Scientist: The target is a DUF2017 domain-containing protein from Rubritalea, possibly a single domain of it: MRVAPTLEGGLRIDADNPHDWLILEMICTDAANMPGKCLPDRLSAFMETDDDWDEFVTPELRDQFASQIVHVSKAISSAEKENDLTGSLFIQAADAETWYGAINQARLSLEAQFRLSNYTDEEEIDEEDTHILAAYVRNQFYSSMQSILLEYLIK

The starting design is a 67-residue minibinder: MFIDLFEYSGRSKEEFLKKHLKQTIEYGEKILELKNKSKDKRERKIYEAQYFLVMWPNIIFIYRRKR

Here is the predicted structure of the unmutated complex.
Amino acid sequence: MRVAPTLEGGLRIDADNPHDWLILEMICTDAANMPGKCLPDRLSAFMETDDDWDEFVTPELRDQFASQIVHVSKAISSAEKENDLTGSLFIQAADAETWYGAINQARLSLEAQFRLSNYTDEEEIDEEDTHILAAYVRNQFYSSMQSILLEYLIK
Amino acid sequence: MFIDLFEYSGRSKEEFLKKHLKQTIEYGEKILELKNKSKDKRERKIYEAQYFLVMWPNIIFIYRRKR
């Protein structure tokens, strides 16, 4: 999977196999699989809160997070593909923070599901723990996407 | 110019983690600037939450590696 800047100041992501499309789609799947409390409720339990937090801040964050996932899901599903394999996904500069937020939700969900922070590198994970290994690899990919968004679009 | 997303972090995991942490800190500082310019108490709390969310994944992984 390759990425290049566009003339319009955005990014073009070129995908050419089923695995490329699957890992992009997994952003939304991983974010949706957050175990237990949703991310805004987790933040309220972690931060010092008051009446404004529960009444105004938490609902606002819920709406923002849901909107981020809808945006990313629609962008992936709307991409034209040749033979259901080769195609391009476009990220406009104005949408870069939406993509960053969606990916951040996915990364935090993977940490909550698999405790990836327990591992220094991939070699520490038991080869039989295929779900943890796959999640670790997805988290590395998500980190690379976030770094590219920060370097080229989020200035 | 092309960037390969699966090779982007492959040259040195340590160097990539340092780069991504620096980029994350810089982004968080911009969010804090937006918070500090806002006079709306509720908007300030939303920016504070967003700052924390931006910092959270990389702080977690850094603290774990130090153990």

What does the site look like?

Colleague: It is mostly helical. The binder's opening loop lies along the target's N-terminus, and its first helix follows the target from S143 to K155. Its second helix runs from acidic target residues D50 and D52 across hydrophobic L39, L43, L61 and F65 toward N104 and L108. All structures and outcomes here are computed, with no experiments behind them.

Scientist: What happens with the binder swaps I3Q and K19G?

Colleague: The mutant is predicted to be strongly deleterious. Binder I3 pairs its backbone with target V3 and rests against Y152, while binder K19 forms a salt bridge with target E151. Neither replacement keeps a stable contact, so either loss could matter. The starting design remains the parent sequence.

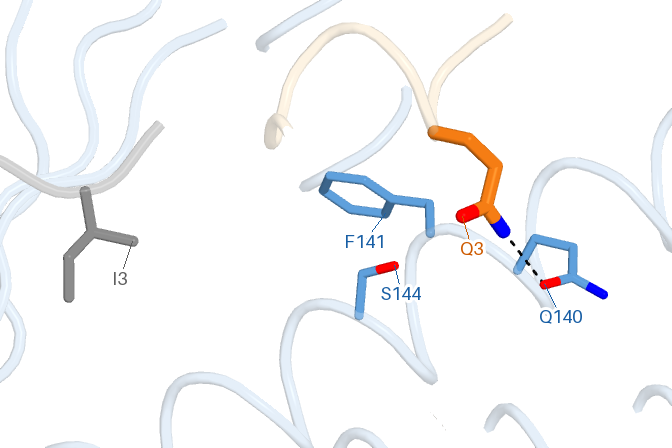
I3Q near target Q140, F141 and S144, with the old binder overlaid on the new pose, the old side chain gray, the new orange and target residues blue. Each close-up shows one of several predicted models, with close polar atoms joined by dashes; the description keeps to bonds found in a majority of the models.

Scientist: What about Q50Y, F52V and P57Q in the second helix?

Colleague: They are predicted to be beneficial, and all three enter the parent sequence. Y50 keeps glutamine's hydrogen bond to target Q64, adds one to Q68 and lays its ring against L61 and F65. V52 settles against target L43, F46 and M47, where phenylalanine only grazed the surface. Q57 hydrogen-bonds to target Y100, N104 and Q146, which proline's side chain cannot do. Any of these could contribute.

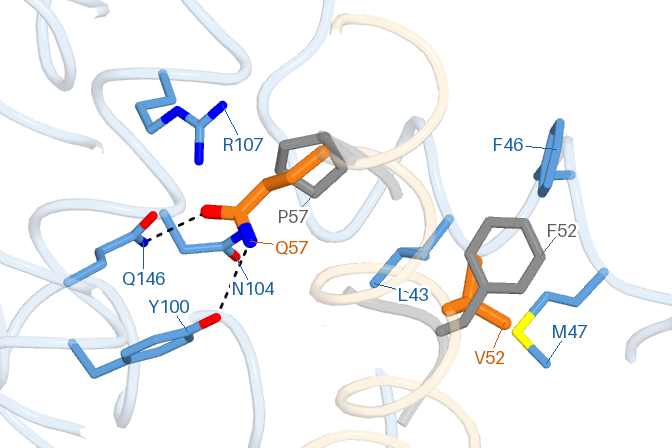
P57Q and F52V among target L43, F46, M47, Y100, N104 and Q146.

Scientist: And L53A, Q57P and Y63L?

Colleague: That combination is predicted to be neutral, so it isn't kept. A53 gives up target L39, F65 and L108 but retains L43 and a backbone hydrogen bond to N104. P57 trades glutamine's hydrogen bonds for packing against target L108, and L63 lets go of target S117. The contacts don't explain why these losses cost so little.

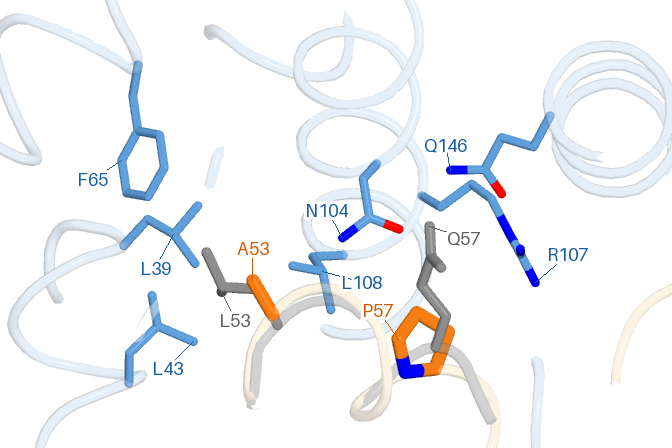
L53A and Q57P beside target L39, L43, F65, N104 and L108.

Scientist: How do F16L, L53V and R64K fare?

Colleague: They come out behind in the prediction. L16 loses the ring's contacts with target S143 and S144. V53 still reaches target L39 and L43 but loses F65, L108 and the bond to N104. Binder position 64 is marginal either way. Since alanine at 53 is tolerated in another combination, I suspect the lost F16 ring or valine's poor fit to a helix.

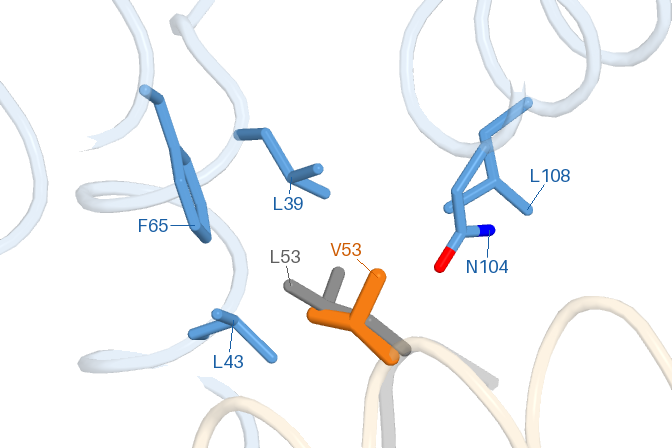
L53V with target L39, L43, F65, N104 and L108.

Scientist: What do R64Q and R67K do in the tail?

Colleague: They are predicted to be tolerated, without a gain. Q64 moves closer to target S117, while K67 loses arginine's hydrogen bond and packing with target N118, which appear dispensable.

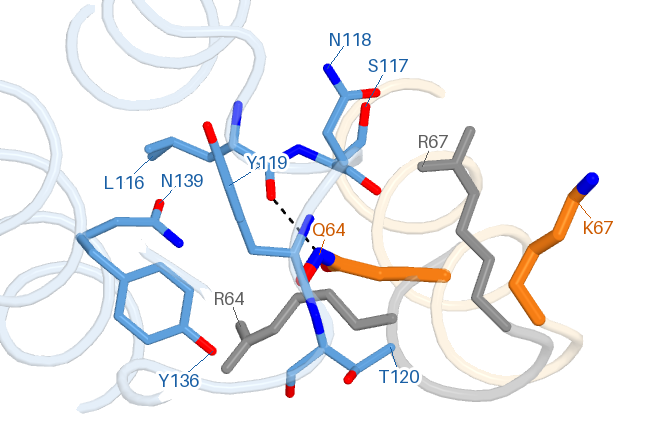
R64Q and R67K near target L116, S117, N118 and Y119.

Scientist: Suppose R11K accompanies L53A and Q57P.

Colleague: The mutant comes out level in the prediction. Binder position 11 has no lasting contact with either side chain. A53 again keeps target L43 and N104, and P57 leans on target L108. So the bulk of binder L53 and the hydrogen bonds of Q57 seem replaceable, at least together.

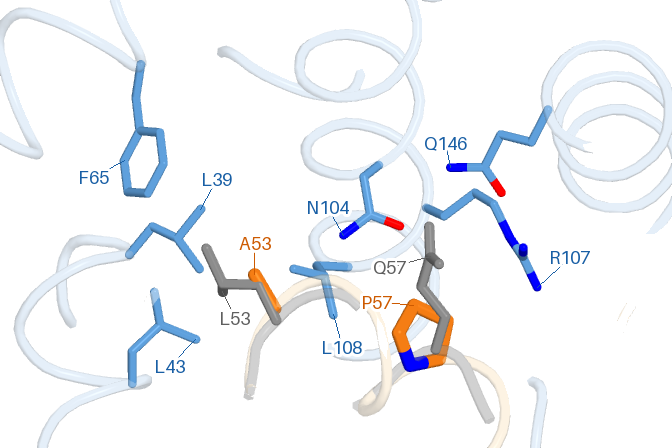
L53A and Q57P facing target L43, N104, R107, L108 and Q146.

Scientist: What about Y8E with A49L?

Colleague: That is predicted to be severely damaging, leaving no reliable binding pose. In the parent sequence, Y8 lies against target S144, S147 and I148 and hydrogen-bonds to E151, which might repel a glutamate. Binder A49 sits against target W53 and L61, where leucine may fit badly. Both explanations are inferences from the old pose.

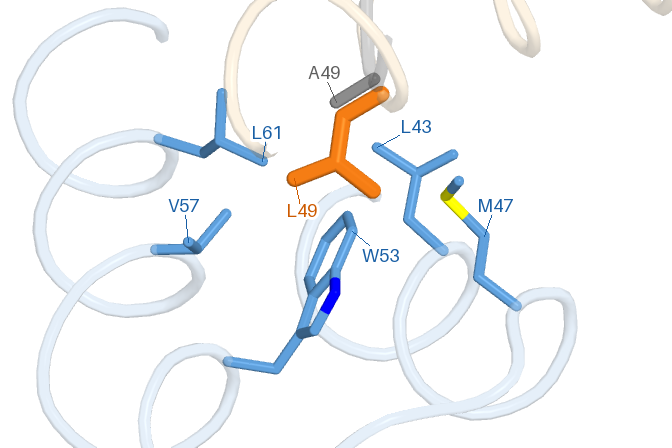
A49L overlaid on the earlier pose, with target L43, M47, W53, V57 and L61.

Scientist: And L5M, A49L and R67Y?

Colleague: They are computed to be highly unfavorable, again without a trustworthy pose. Binder L5 normally nestles among target M1, V3, F141, M145 and I148, and binder R67 bonds to target N118. A49L is common to both mutants that lose their pose, making it the main suspect, though it never appears alone.

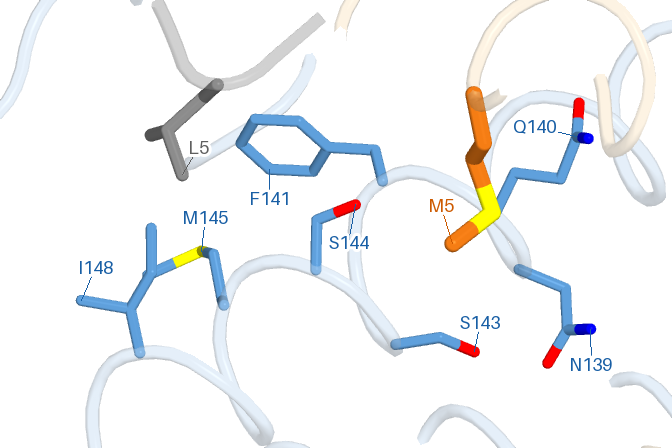
L5M overlaid on the earlier pose, near target F141, S144, M145 and I148.

Scientist: How does F2V with K45Q compare?

Colleague: It is predicted to be neutral. V2 touches target R2 just as phenylalanine does. Q45 loses lysine's salt bridges to target D50 and D52 but still lies against W53 and V57. Binder K41 picks up target D52, which may compensate.

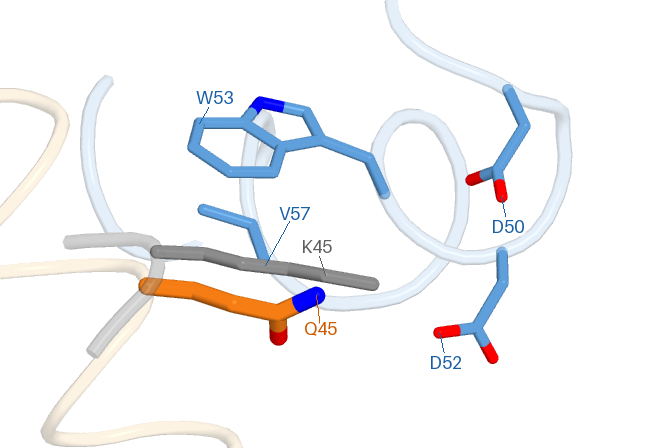
K45Q beside target D50, D52, W53 and V57.

Scientist: What follows from F6V and W56M?

Colleague: The pair is predicted to be tolerated. V6 loses the ring's contacts with target M1, I23 and F141, and M56 only brushes target L108, where tryptophan rests. Neither aromatic seems essential in this parent sequence, which stays unchanged.

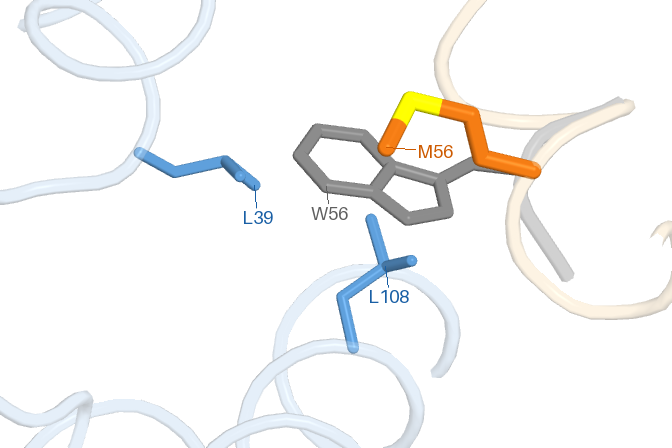
W56M near target L39 and L108.

Scientist: And H20T, Y50F and I60H?

Colleague: Predicted binding is about the same. T20 loses histidine's hydrogen bonds to target R107, S143 and S147. F50 loses the bonds to target Q64 and Q68, yet keeps its ring against Q64 and F65. H60 retains target E111 and adds S117. The ring at binder position 50 may therefore matter more than the hydroxyl.

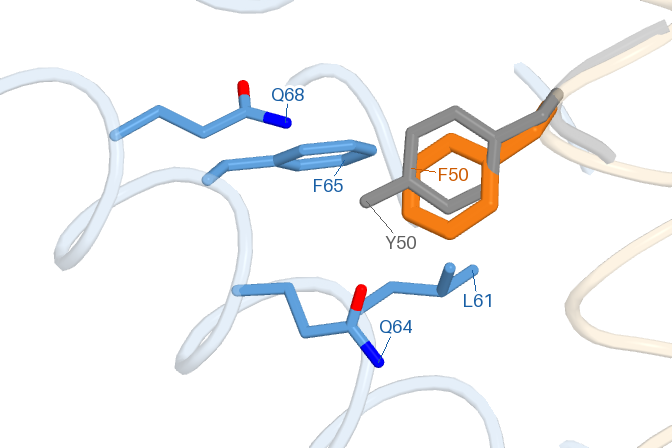
Y50F with target L61, Q64, F65 and Q68.

Scientist: What about H20Q, A49Y and Q57L?

Colleague: This mutant is predicted to bind more weakly. Q20 bonds only to target S143, and L57 replaces hydrogen bonds with packing against target R107 and L108. Y49 reaches target L43, M47 and V57 but leaves W53, while binder K45 loses its salt bridges. Bulk at 49 may displace its neighbors, although tyrosine retains a pose where the leucine mutants don't, so size cannot explain everything.

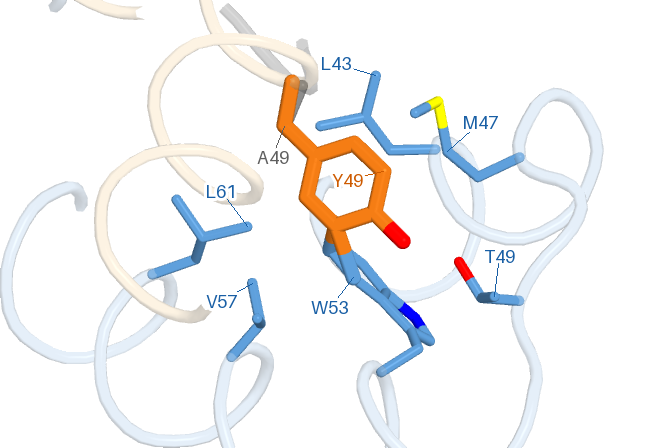
A49Y among target L43, M47, W53, V57 and L61.

Scientist: How do L5R and R67L fare?

Colleague: They come out ahead in the prediction, and both join the parent sequence. Position 67 leaves target N118, and its leucine lies against L43, F46 and L108, a natural hydrophobic match. R5 gives up leucine's extensive packing, while binder I3 shifts onto target V3 and F141, losing its backbone pairing. The new tail contact plausibly drives the gain, but the swaps aren't separated.

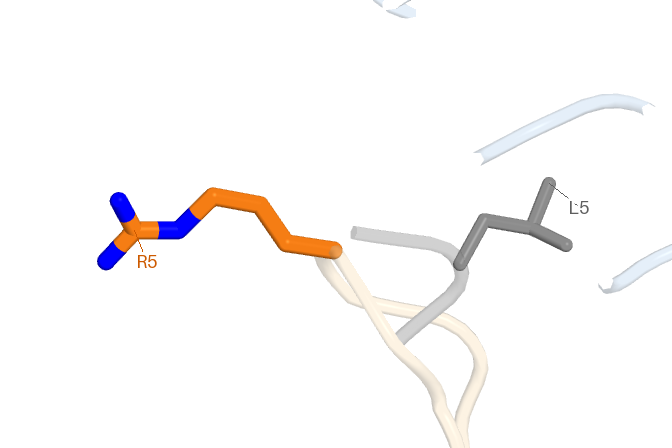
L5R with the old binder overlaid on the new pose and no target residue close enough to draw.

Scientist: What do E7K, K30R and V54S do?

Colleague: They are computed to be unfavorable. R30 adds hydrogen bonds to the backbone of target I154 and K155, binder position 7 stays peripheral, and S54 loses valine's light touch on target Y100 and N104. Elsewhere, binder H20 lets go of target R107 and S143, which may outweigh the new bonds.

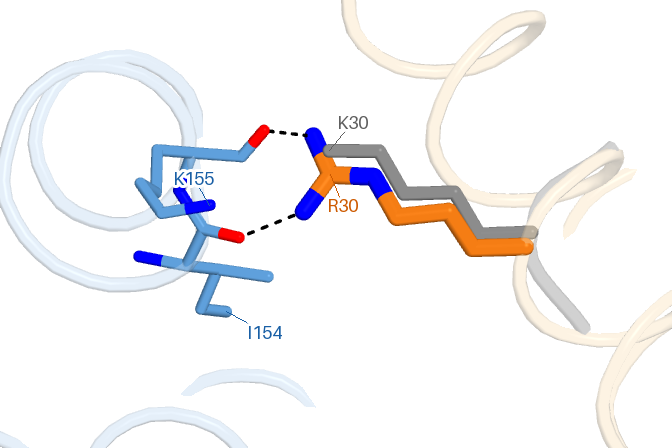
K30R beside target I154 and K155.

Scientist: And G10N, Y50L and L67K?

Colleague: The mutant falls far behind in the prediction. Binder position 10 stays off the interface. L50 only skims target L61, Q64 and F65, which tyrosine covers, and K67 abandons target L43, F46 and L108. Weakened packing at both hydrophobic patches is the likely cause, in unknown proportions.

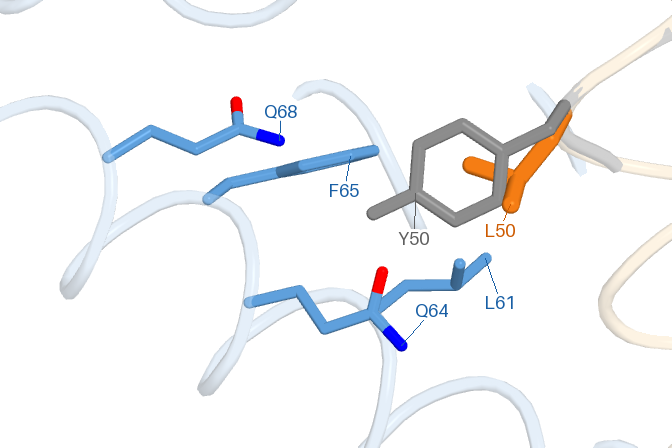
Y50L facing target L61, Q64, F65 and Q68.

Scientist: What about F2Q, F16Y and I60S?

Colleague: They are predicted to be deleterious. Q2 exchanges packing against target R2 for a bond to the M1 backbone. Y16 gains hydrogen bonds to target S143 and S144 but packs less broadly, and S60 loses isoleucine's contact with target E111. The new polar bonds, which compete with water, may not repay the lost packing.

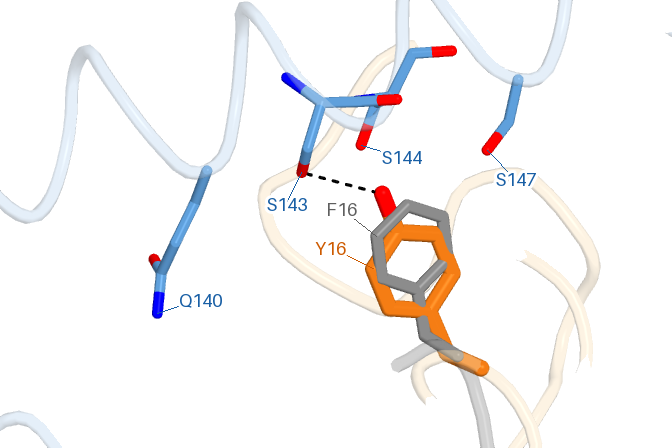
F16Y near target Q140, S143, S144 and S147.

Scientist: How does K30R with Q57D compare?

Colleague: It is predicted to bind more weakly. R30 touches target I154 as well as K155, and D57 turns a hydrogen bond with target R107 into a salt bridge. However, binder H20 loses its bonds to target S143 and S147. That disturbance, or the cost of partly burying aspartate, could be responsible.

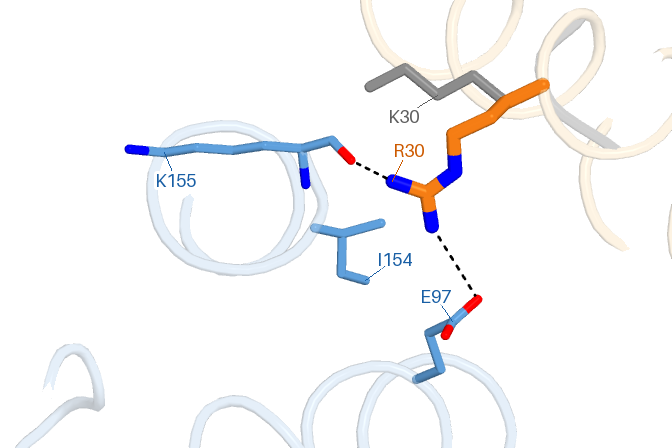
K30R with target E97, I154 and K155.

Scientist: And S9V with K45R?

Colleague: That pair is computed to be unfavorable. Binder position 9 makes no lasting contact before or after, and R45 keeps lysine's salt bridge to target D50 and its packing against W53 and V57. Binder F16 loses target S147, but the contacts offer no clear explanation.

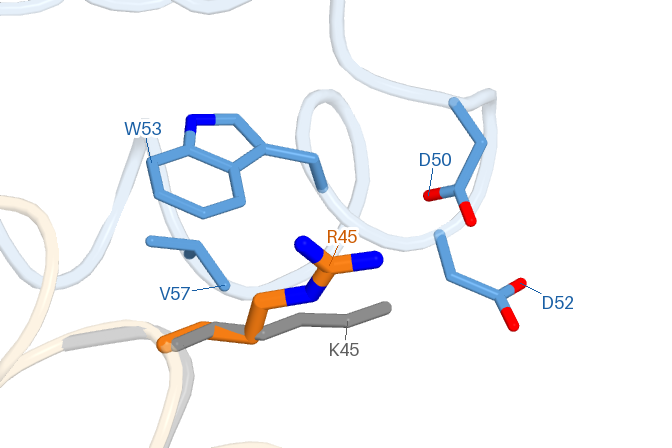
K45R beside target D50, D52, W53 and V57.

Scientist: Which design is best overall?

Colleague: The one carrying L5R, Q50Y, F52V, P57Q and R67L. Its interface is confidently modelled, and it is predicted to bind more tightly than the start: MFIDRFEYSGRSKEEFLKKHLKQTIEYGEKILELKNKSKDKRERKIYEAYYVLVMWQNIIFIYRRKL

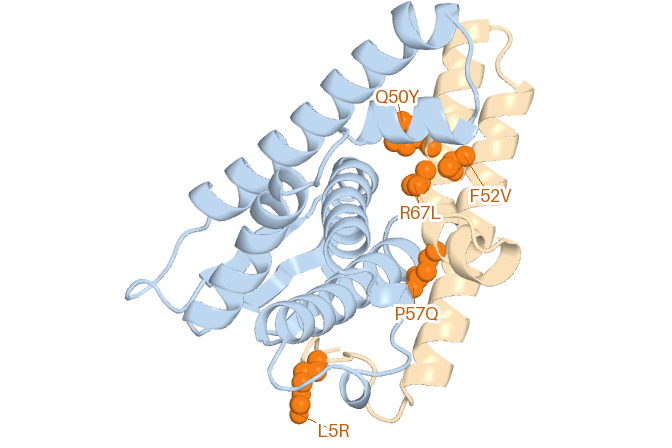
The final complex, with the target pale blue, the binder pale orange and side chains that differ from the start as orange spheres.

Scientist: So what does this target want from a binder?

Colleague: The predictions favor covering its hydrophobic patches, though the swaps come in groups, so each assignment is an inference. That means an aromatic ring at binder position 50 against target Q64 and F65, valine at 52 and leucine at 67 against target L43 and F46, and a small alanine at 49 beside target W53.

Along the target's C-terminal helix, they favor keeping binder Y8 and F16 for packing, with K19 opposite target E151. Binder position 3 is best left hydrophobic. Binder positions 6, 53, 56 and 57 accept certain swaps, at least before the tail gains its leucine.

They disfavor the combinations that enlarge binder position 49, put an acid at 8 or 57, put arginine at 30, or remove the ring at 50 together with the leucine at 67. Extra hydrogen bonds or salt bridges don't assure better predicted binding, particularly when existing contacts are lost along the way.